The binder covers a patch of a bacterial ferredoxin made of loops, short helical stretches and strands, where nonpolar side chains lie among charged ones. It is a nanobody, numbered here sequentially along its chain. All structures and changes in binding below are computed, and none has been tested at the bench.

Target sequence: MARGQNEFTTDPKSKVKIKVINELCISAGTCIIKAPGTFDLDEAGIAYVKDGTWDDALDIIEAAKSCPTTAIIIEDMNGNQIWPAKKE

Starting nanobody, the first running best: QVQLQESGGGLVQAGGSLRLSCAASGTTVSDNPTGWYRQAPGKEREFVAAINEVGSTDYADSVKGRFTISRDNAKNTVYLQMNSLKPEDTAVYYCAVIDWRTTYYDYFKYWGQGTQVTVSS

Structure prediction before any mutation:
């Protein structure tokens, strides 16, 4: 299982946590276009989080918003959900 | 309780058009990703199109340029406009919603009962 798949991963520089929900990923590639330093697709076409320096947090959030099935979850470093928006 | 009801399927000649509707209750299409999937006989269910809560869309390569997903939030309904239909588009078309709850990381995926689309050559 590649980095960030079904488990949160973090990068202190970008100050967000990322989790990809594998079962929701449709291999659309929109997140790679929006945040190519952060996301790639594995051999099965499922998004994962790359090693190395991530894109800025705003670009990562925009990449998550571009996923038409909302397969990418973003939290701040305190565990508060940034995306998808909390519905309370 | 979440319910999804598809309609608009039928028999159509190749090159024709159909518009599918998915009326939702118990969830809101403006707040949750909603999509269309299809299953032809002897094949696995495949992704067709999706629209998320901020209006981002994507399509399977096989339907890009021919199909358009949209929604009417006032009617709580998602549509699939299908143009330039081909025999290989023949399938049962399902609406699905990924219903995010108010609790962190909780979601449920709900499916409609399906509507048959048959494209004759």
């Amino acid at each position: 299982m590649a980095r960030g798949q079904n488990e949160f991963t973090t990068d202190p520089k970008s100050k967000v946590k990322i989790k990809v929900i594998n079962e929701l990923c449709i291999s659309a590639g929109t997140c790679i276009i929006k945040a190519p330093g952060t996301f790639d697709l594995d051999e099965a076409g499922i998004a994962y989080v790359k090693d190395g320096t991530w894109d800025d947090a705003l670009d990562i959030i925009e990449a998550a918003k571009s996923c038409p099935t909302t397969a990418i979850i973003i939290e701040d470093m305190n565990g508060n959900q940034i995306w998808p928006a909390k519905k309370e | 309780q979440v319910q999804l009801q598809e309609s608009g399927g039928g028999l159509v000649q190749a090159g024709g058009s159909l518009r599918l509707s998915c009326a939702a209750s118990g969830t809101t299409v403006s707040d949750n990703p909603t999509g269309w999937y299809r299953q032809a006989p002897g094949k696995e269910r495949e992704f067709v199109a999706a629209i998320n809560e901020v209006g981002s869309t994507d399509y399977a390569d096989s339907v890009k340029g021919r199909f358009t997903i949209s929604r009417d939030n006032a009617k709580n309904t998602v549509y699939l406009q299908m143009n330039s239909l081909k025999p290989e588009d023949t399938a049962v078309y399902y609406c699905a919603v990924i219903d995010w709850r108010t609790t962190y990381y909780d979601y449920f995926k709900y499916w409609g009962q399906g509507t048959q689309v048959t494209v004759s050559s």

Problem. Trial 1 is E53D/S56D/Y104S. In CDR2, E53 hydrogen-bonds to target T70 and lies against W83, while S56 bonds to the target's K65 backbone. Y104 in CDR3 rests on target Q81. What follows?

Solution. The variant is far less likely to bind, by the model, and has no reliable pose. The shorter D53 and S104 may fall short of their partners, but no single cause is isolated.

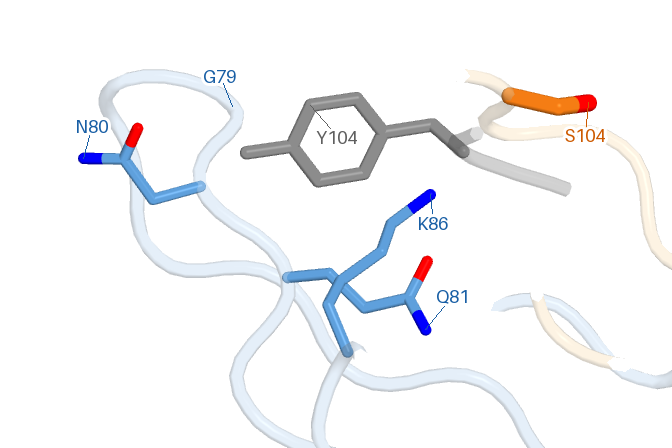
Y104S near target G79, Q81 and K86, with the old side chain gray, the new one orange and target residues blue. Throughout, dashed lines are the polar contacts of just the one model drawn; a bond that most other predictions lack is treated as absent in the text.

Problem. Trial 2 is N52R/Y105L. N52 in CDR2 bonds to the backbone of target K65 and C67 and touches P68. Y105 in CDR3 meets target F8 and bonds to E75. How does the pair fare?

Solution. It is expected to reduce affinity sharply, and no dependable pose emerges. Arginine may be too long for the asparagine's niche, and leucine's side chain cannot hydrogen-bond.

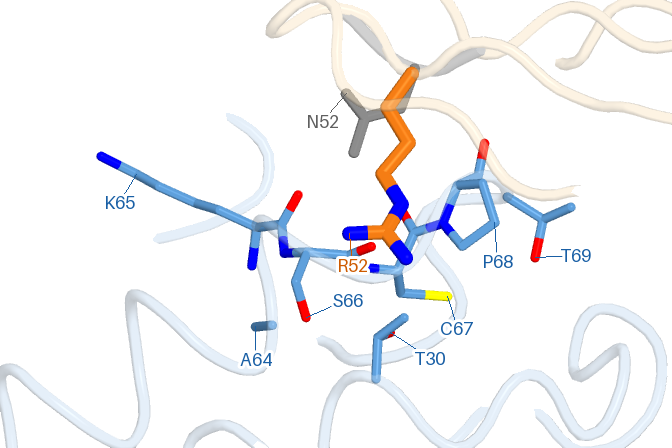
N52R, overlaid on the earlier pose, near target K65, C67 and P68.

Problem. Trial 3, N52D/E53S, alters the neighbors that bond to the target's backbone and to its T70. What is predicted?

Solution. Binding becomes much less likely, by the model, with no settled pose. Aspartate keeps asparagine's shape but cannot donate a hydrogen bond to a backbone carbonyl, which may matter, as may serine's short reach.

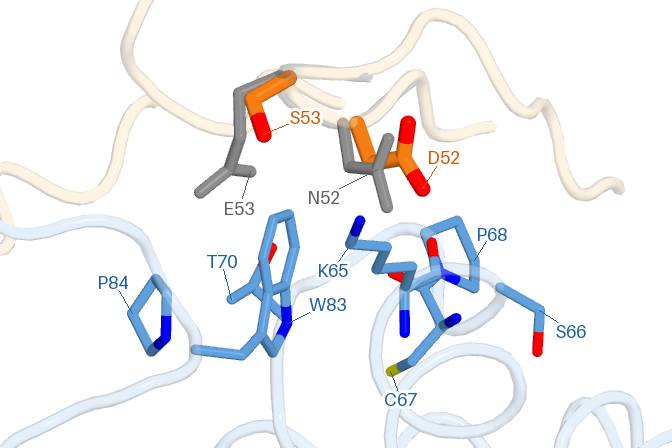
N52D/E53S, overlaid on the earlier pose, near target K65, C67, T70 and W83.

Problem. Trial 4 is I51S/D58Y/T102S. In CDR2, I51 grazes target P68 and D58 lies on A28 and P68. T102 in CDR3 brushes target K87 and E88. Which way does affinity move?

Solution. These replacements are expected to enhance affinity and enter the running best. Y58 keeps the same partners, while S51 and S102 only skim the target. A ring plausibly suits nonpolar A28 and P68 better than a carboxylate, though the credit cannot be divided.

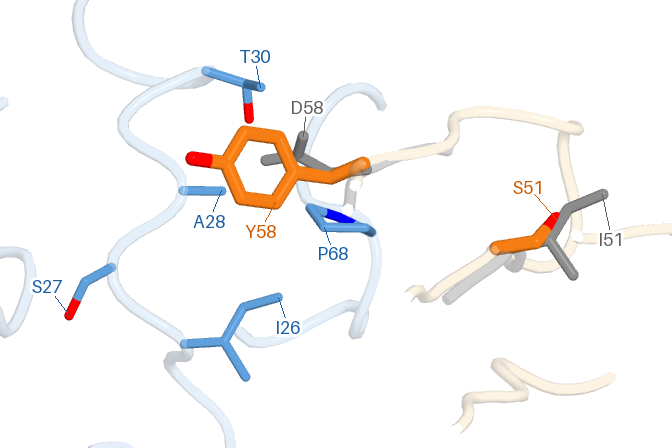
D58Y and I51S near target I26, A28 and P68.

Problem. Trial 5 is E53Q/Y104R. E53 contacts target T70 and W83, and Y104 now just brushes target E75 and Q81. What happens?

Solution. The design is less likely to bind, by the model. Q53 stays on W83 but loses T70, and R104 hardly reaches Q81. Binder N52 also loses a backbone bond to target P68. The missing T70 bond is a plausible cost.

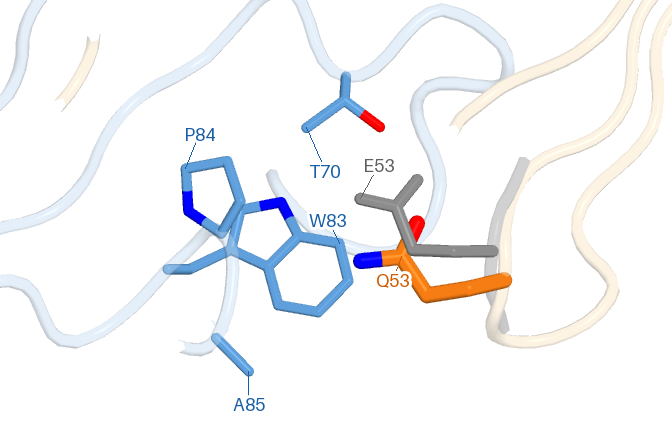
E53Q near target T70, W83 and P84.

Problem. Trial 6 is D31W/N52Y/I98L. D31 in CDR1 has a backbone-mediated bond to target K87, N52 holds the target's K65–P68 stretch, and I98 in CDR3 sits on target L24 and T69. What is the effect?

Solution. A large drop in affinity is expected, and the pose is uncertain. Tyrosine probably cannot reproduce N52's close backbone bonds, although the other replacements may contribute.

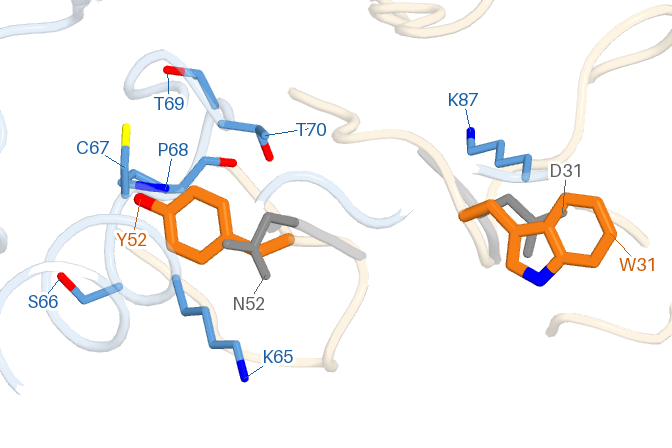
N52Y and D31W, overlaid on the earlier pose, near target K65, C67, P68 and K87.

Problem. Trial 7 is Y105W/D106E, both in CDR3. Y105 bonds to target E75, and D106 has no lasting contact. How does this compare with the running best?

Solution. It is more likely to bind, by the model, and becomes the running best. W105 keeps the E75 bond and spreads over target F8, I73, Q81, W83 and P84, while E106 stays uninvolved. The larger ring probably outweighs binder W100's lost packing against target L24 and K87.

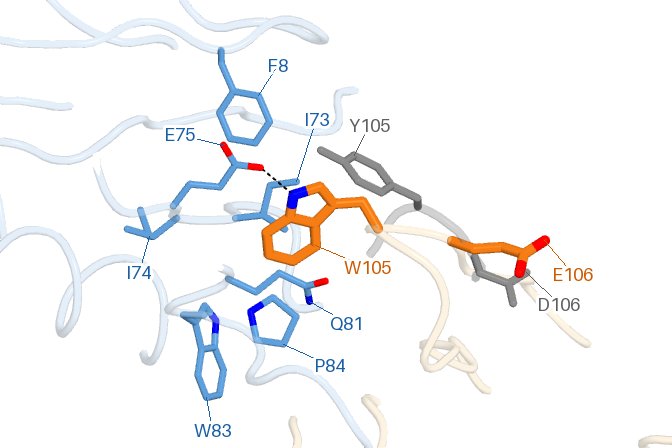
Y105W/D106E near target F8, I73, E75, W83 and P84.

Problem. Trial 8 is S56F/Y58K/D99E. S56 bonds to the target's K65 backbone and touches S66, Y58 now covers target I26, A28 and P68, and D99 in CDR3 grazes target K87. What results?

Solution. Expected affinity falls steeply, and no pose can be trusted. Phenylalanine removes a bonding hydroxyl and lysine brings charge to a nonpolar patch, so either could be responsible.

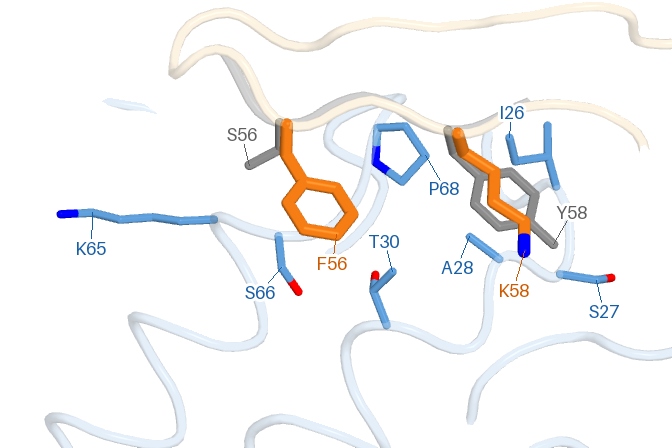
Y58K and S56F near target I26, A28, K65, S66 and P68.

Problem. Trial 9, Y58D/S102T/W105Y, restores starting residues. Y58 covers target I26, A28 and P68, S102 leans on target K87, and W105 fills the patch around target F8. What does reverting do?

Solution. By the model, the variant is far less likely to bind. D58 loses I26 and Y105 retains only the E75 bond, though T102 gains a backbone bond with K87. Reduced aromatic coverage is the likely reason.

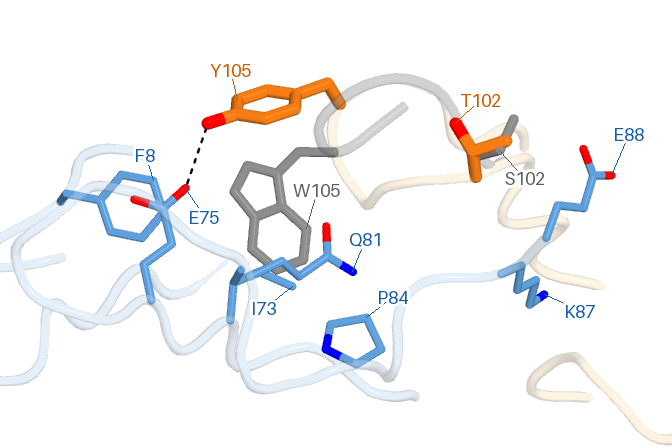
W105Y and S102T near target F8, I73, E75 and K87.

Problem. Trial 10 is W100R/S102N. W100 in CDR3 lies against target I21, T70, I73 and P84, with a backbone-mediated bond to K87, which S102 also touches. Is the exchange favorable?

Solution. The pair is expected to reduce affinity. R100 bonds to the T70 backbone and keeps the K87 bond but gives up the packing. N102 has no stable partner, and binder W105 loses its E75 bond. Polar bonds seem a poor substitute for a ring here.

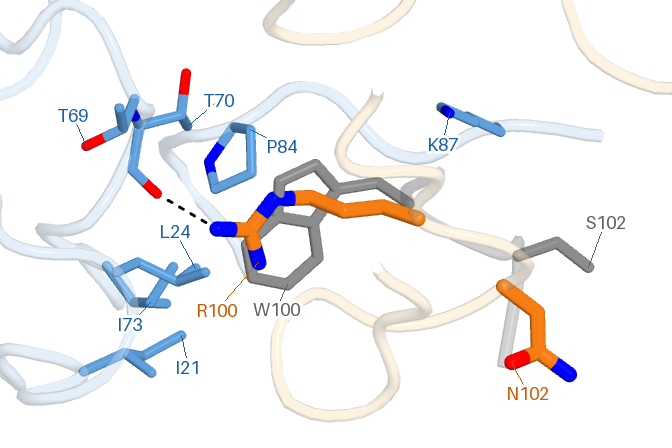
W100R/S102N near target I21, T70, I73, P84 and K87.

Problem. Trial 11 is E53D/Y58D/Y104S. E53 bonds to target T70, Y58 covers the patch at target P68, and Y104 now bonds to target E75. What do smaller side chains do?

Solution. They leave the design much less likely to bind, by the model. D53 merely brushes target W83, D58 keeps only target A28, and S104 loses steady contact. Each apparently lacks the reach of its predecessor.

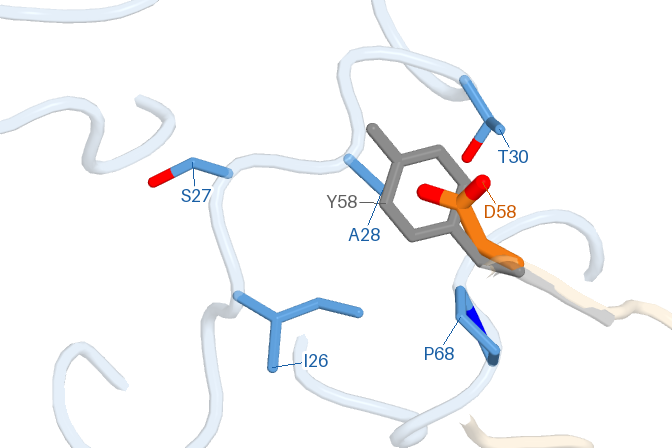
Y58D near target I26, A28 and P68.

Problem. Trial 12 is D31K/W100Q. D31 now only grazes target K87, while W100 lies on target I21, T70, I73 and P84. What is expected?

Solution. The replacements are expected to reduce affinity greatly. Both new residues bond to K87, but Q100 packs against T70 alone, and binder N32 and W105 lose their bonds to target K87 and E75. Uncovering the nonpolar surface is probably costly.

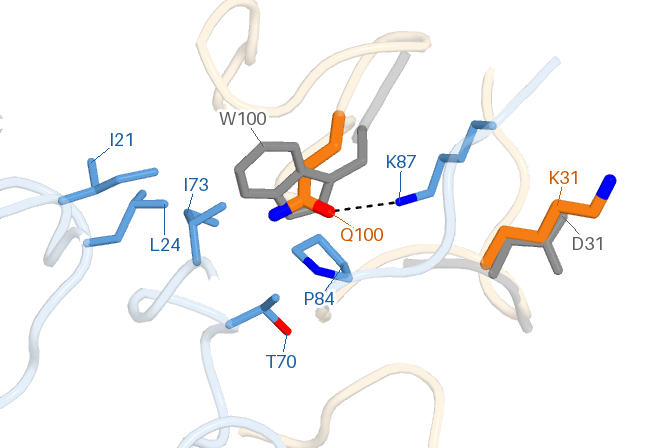
W100Q and D31K near target I21, T70, I73 and K87.

Problem. Trial 13 is P33I/W105E. P33 in CDR1 rests on target T69, and W105 spans the patch around target F8 and E75. How does it turn out?

Solution. The model makes binding far less likely and finds no convincing pose. Glutamate would cover less surface and could repel E75, while losing proline may loosen CDR1.

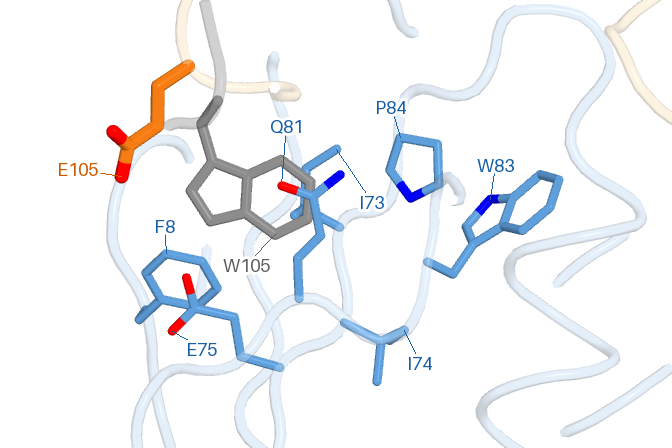
W105E near target F8, I73, E75 and W83.

Problem. Trial 14 is R101T/Y104R, both in CDR3. R101 has no persistent contact, and Y104 touches and bonds to target E75. What happens to affinity?

Solution. The pair is expected to enhance it and joins the running best. R104 forms a salt bridge with E75 and bonds to the target's G79 backbone, while T101 skims target K87. Charge pairing probably helps. Y104R made no such bridge in trial 5, so its value seems to depend on the surrounding residues.

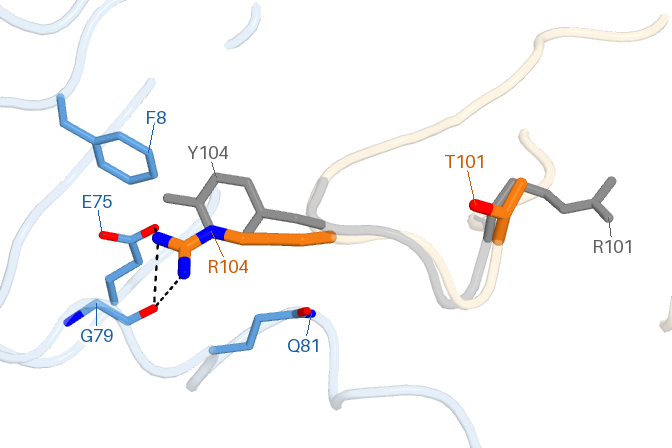
Y104R and R101T near target E75, G79 and Q81.

Problem. Trial 15 is D31Y/W100D. D31 lightly touches target K87, and W100 covers the surface at target I21 and I73. What is the prediction?

Solution. This variant is far less likely to bind, by the model, and lacks a credible pose. A short, charged side chain probably suits that surface poorly, though Y31 may share the blame.

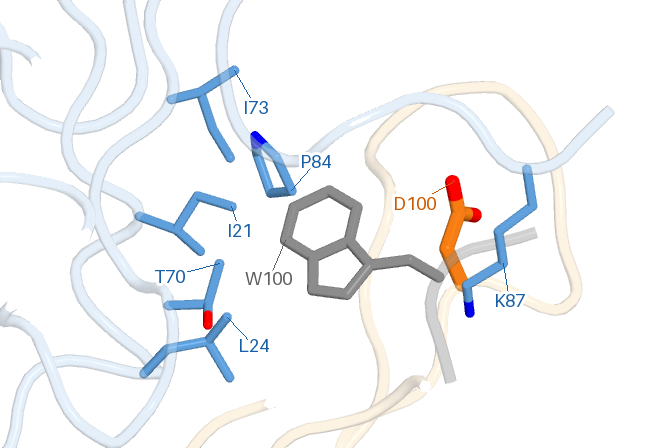
W100D near target I21, I73 and P84.

Problem. Trial 16 is P33T/W105F. P33 sits on target T69, and W105 bonds to target E75 within a patch that now includes I74. How do these replacements fare?

Solution. A large loss of affinity is expected. T33 adds a bond to target T70 and F105 a backbone-mediated one to target Q81, but F105 loses I74, W83 and the E75 bond. Binder E53 and I98 also lose packing on target T70 and T69. Phenylalanine's smaller ring, lacking an NH, may explain part of the loss.

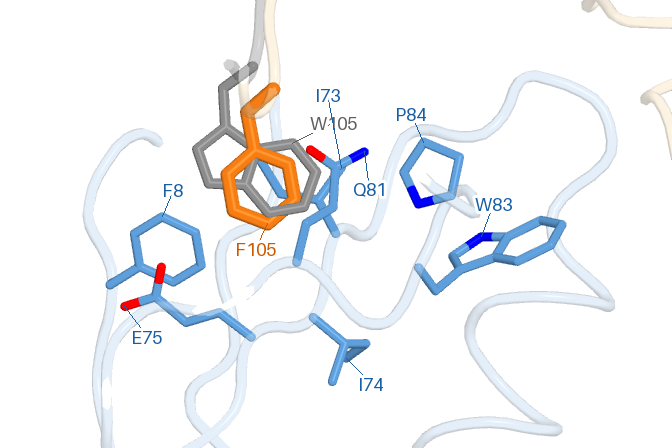
W105F near target F8, I74, E75 and W83.

The overall best comes from trial 14 and carries I51S/D58Y/R101T/T102S/Y104R/Y105W/D106E. By the model, it has a confident interface and is far more likely to bind than the starting nanobody.

Final sequence: QVQLQESGGGLVQAGGSLRLSCAASGTTVSDNPTGWYRQAPGKEREFVAASNEVGSTYYADSVKGRFTISRDNAKNTVYLQMNSLKPEDTAVYYCAVIDWTSTRWEYFKYWGQGTQVTVSS

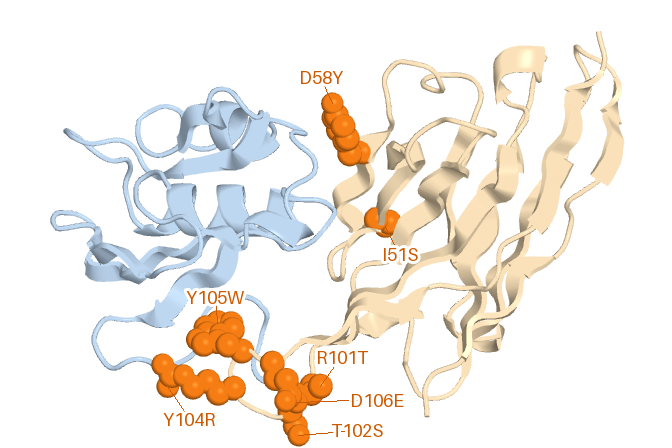
The final complex, with the target pale blue, the binder pale orange and side chains that differ from the start as orange spheres.

Against this target, the predictions favor large aromatic side chains on the nonpolar patches: binder W100 over target I21, I73 and P84, W105 across target F8 and W83 with a bond to E75, and Y58 on target A28 and P68. Beside W105, they favor R104 paired with target E75. In CDR2 they favor precise polar contacts, with N52 and S56 holding the target backbone around K65 and E53 reaching target T70. Binder P33, I98 and Y107 supply further packing around target T69 and L24.

The predictions argue against small or charged residues at binder positions 58, 100 and 105, against replacing N52, and against shortening or neutralizing E53. Because every trial combines replacements, these preferences are inferred from recurring patterns.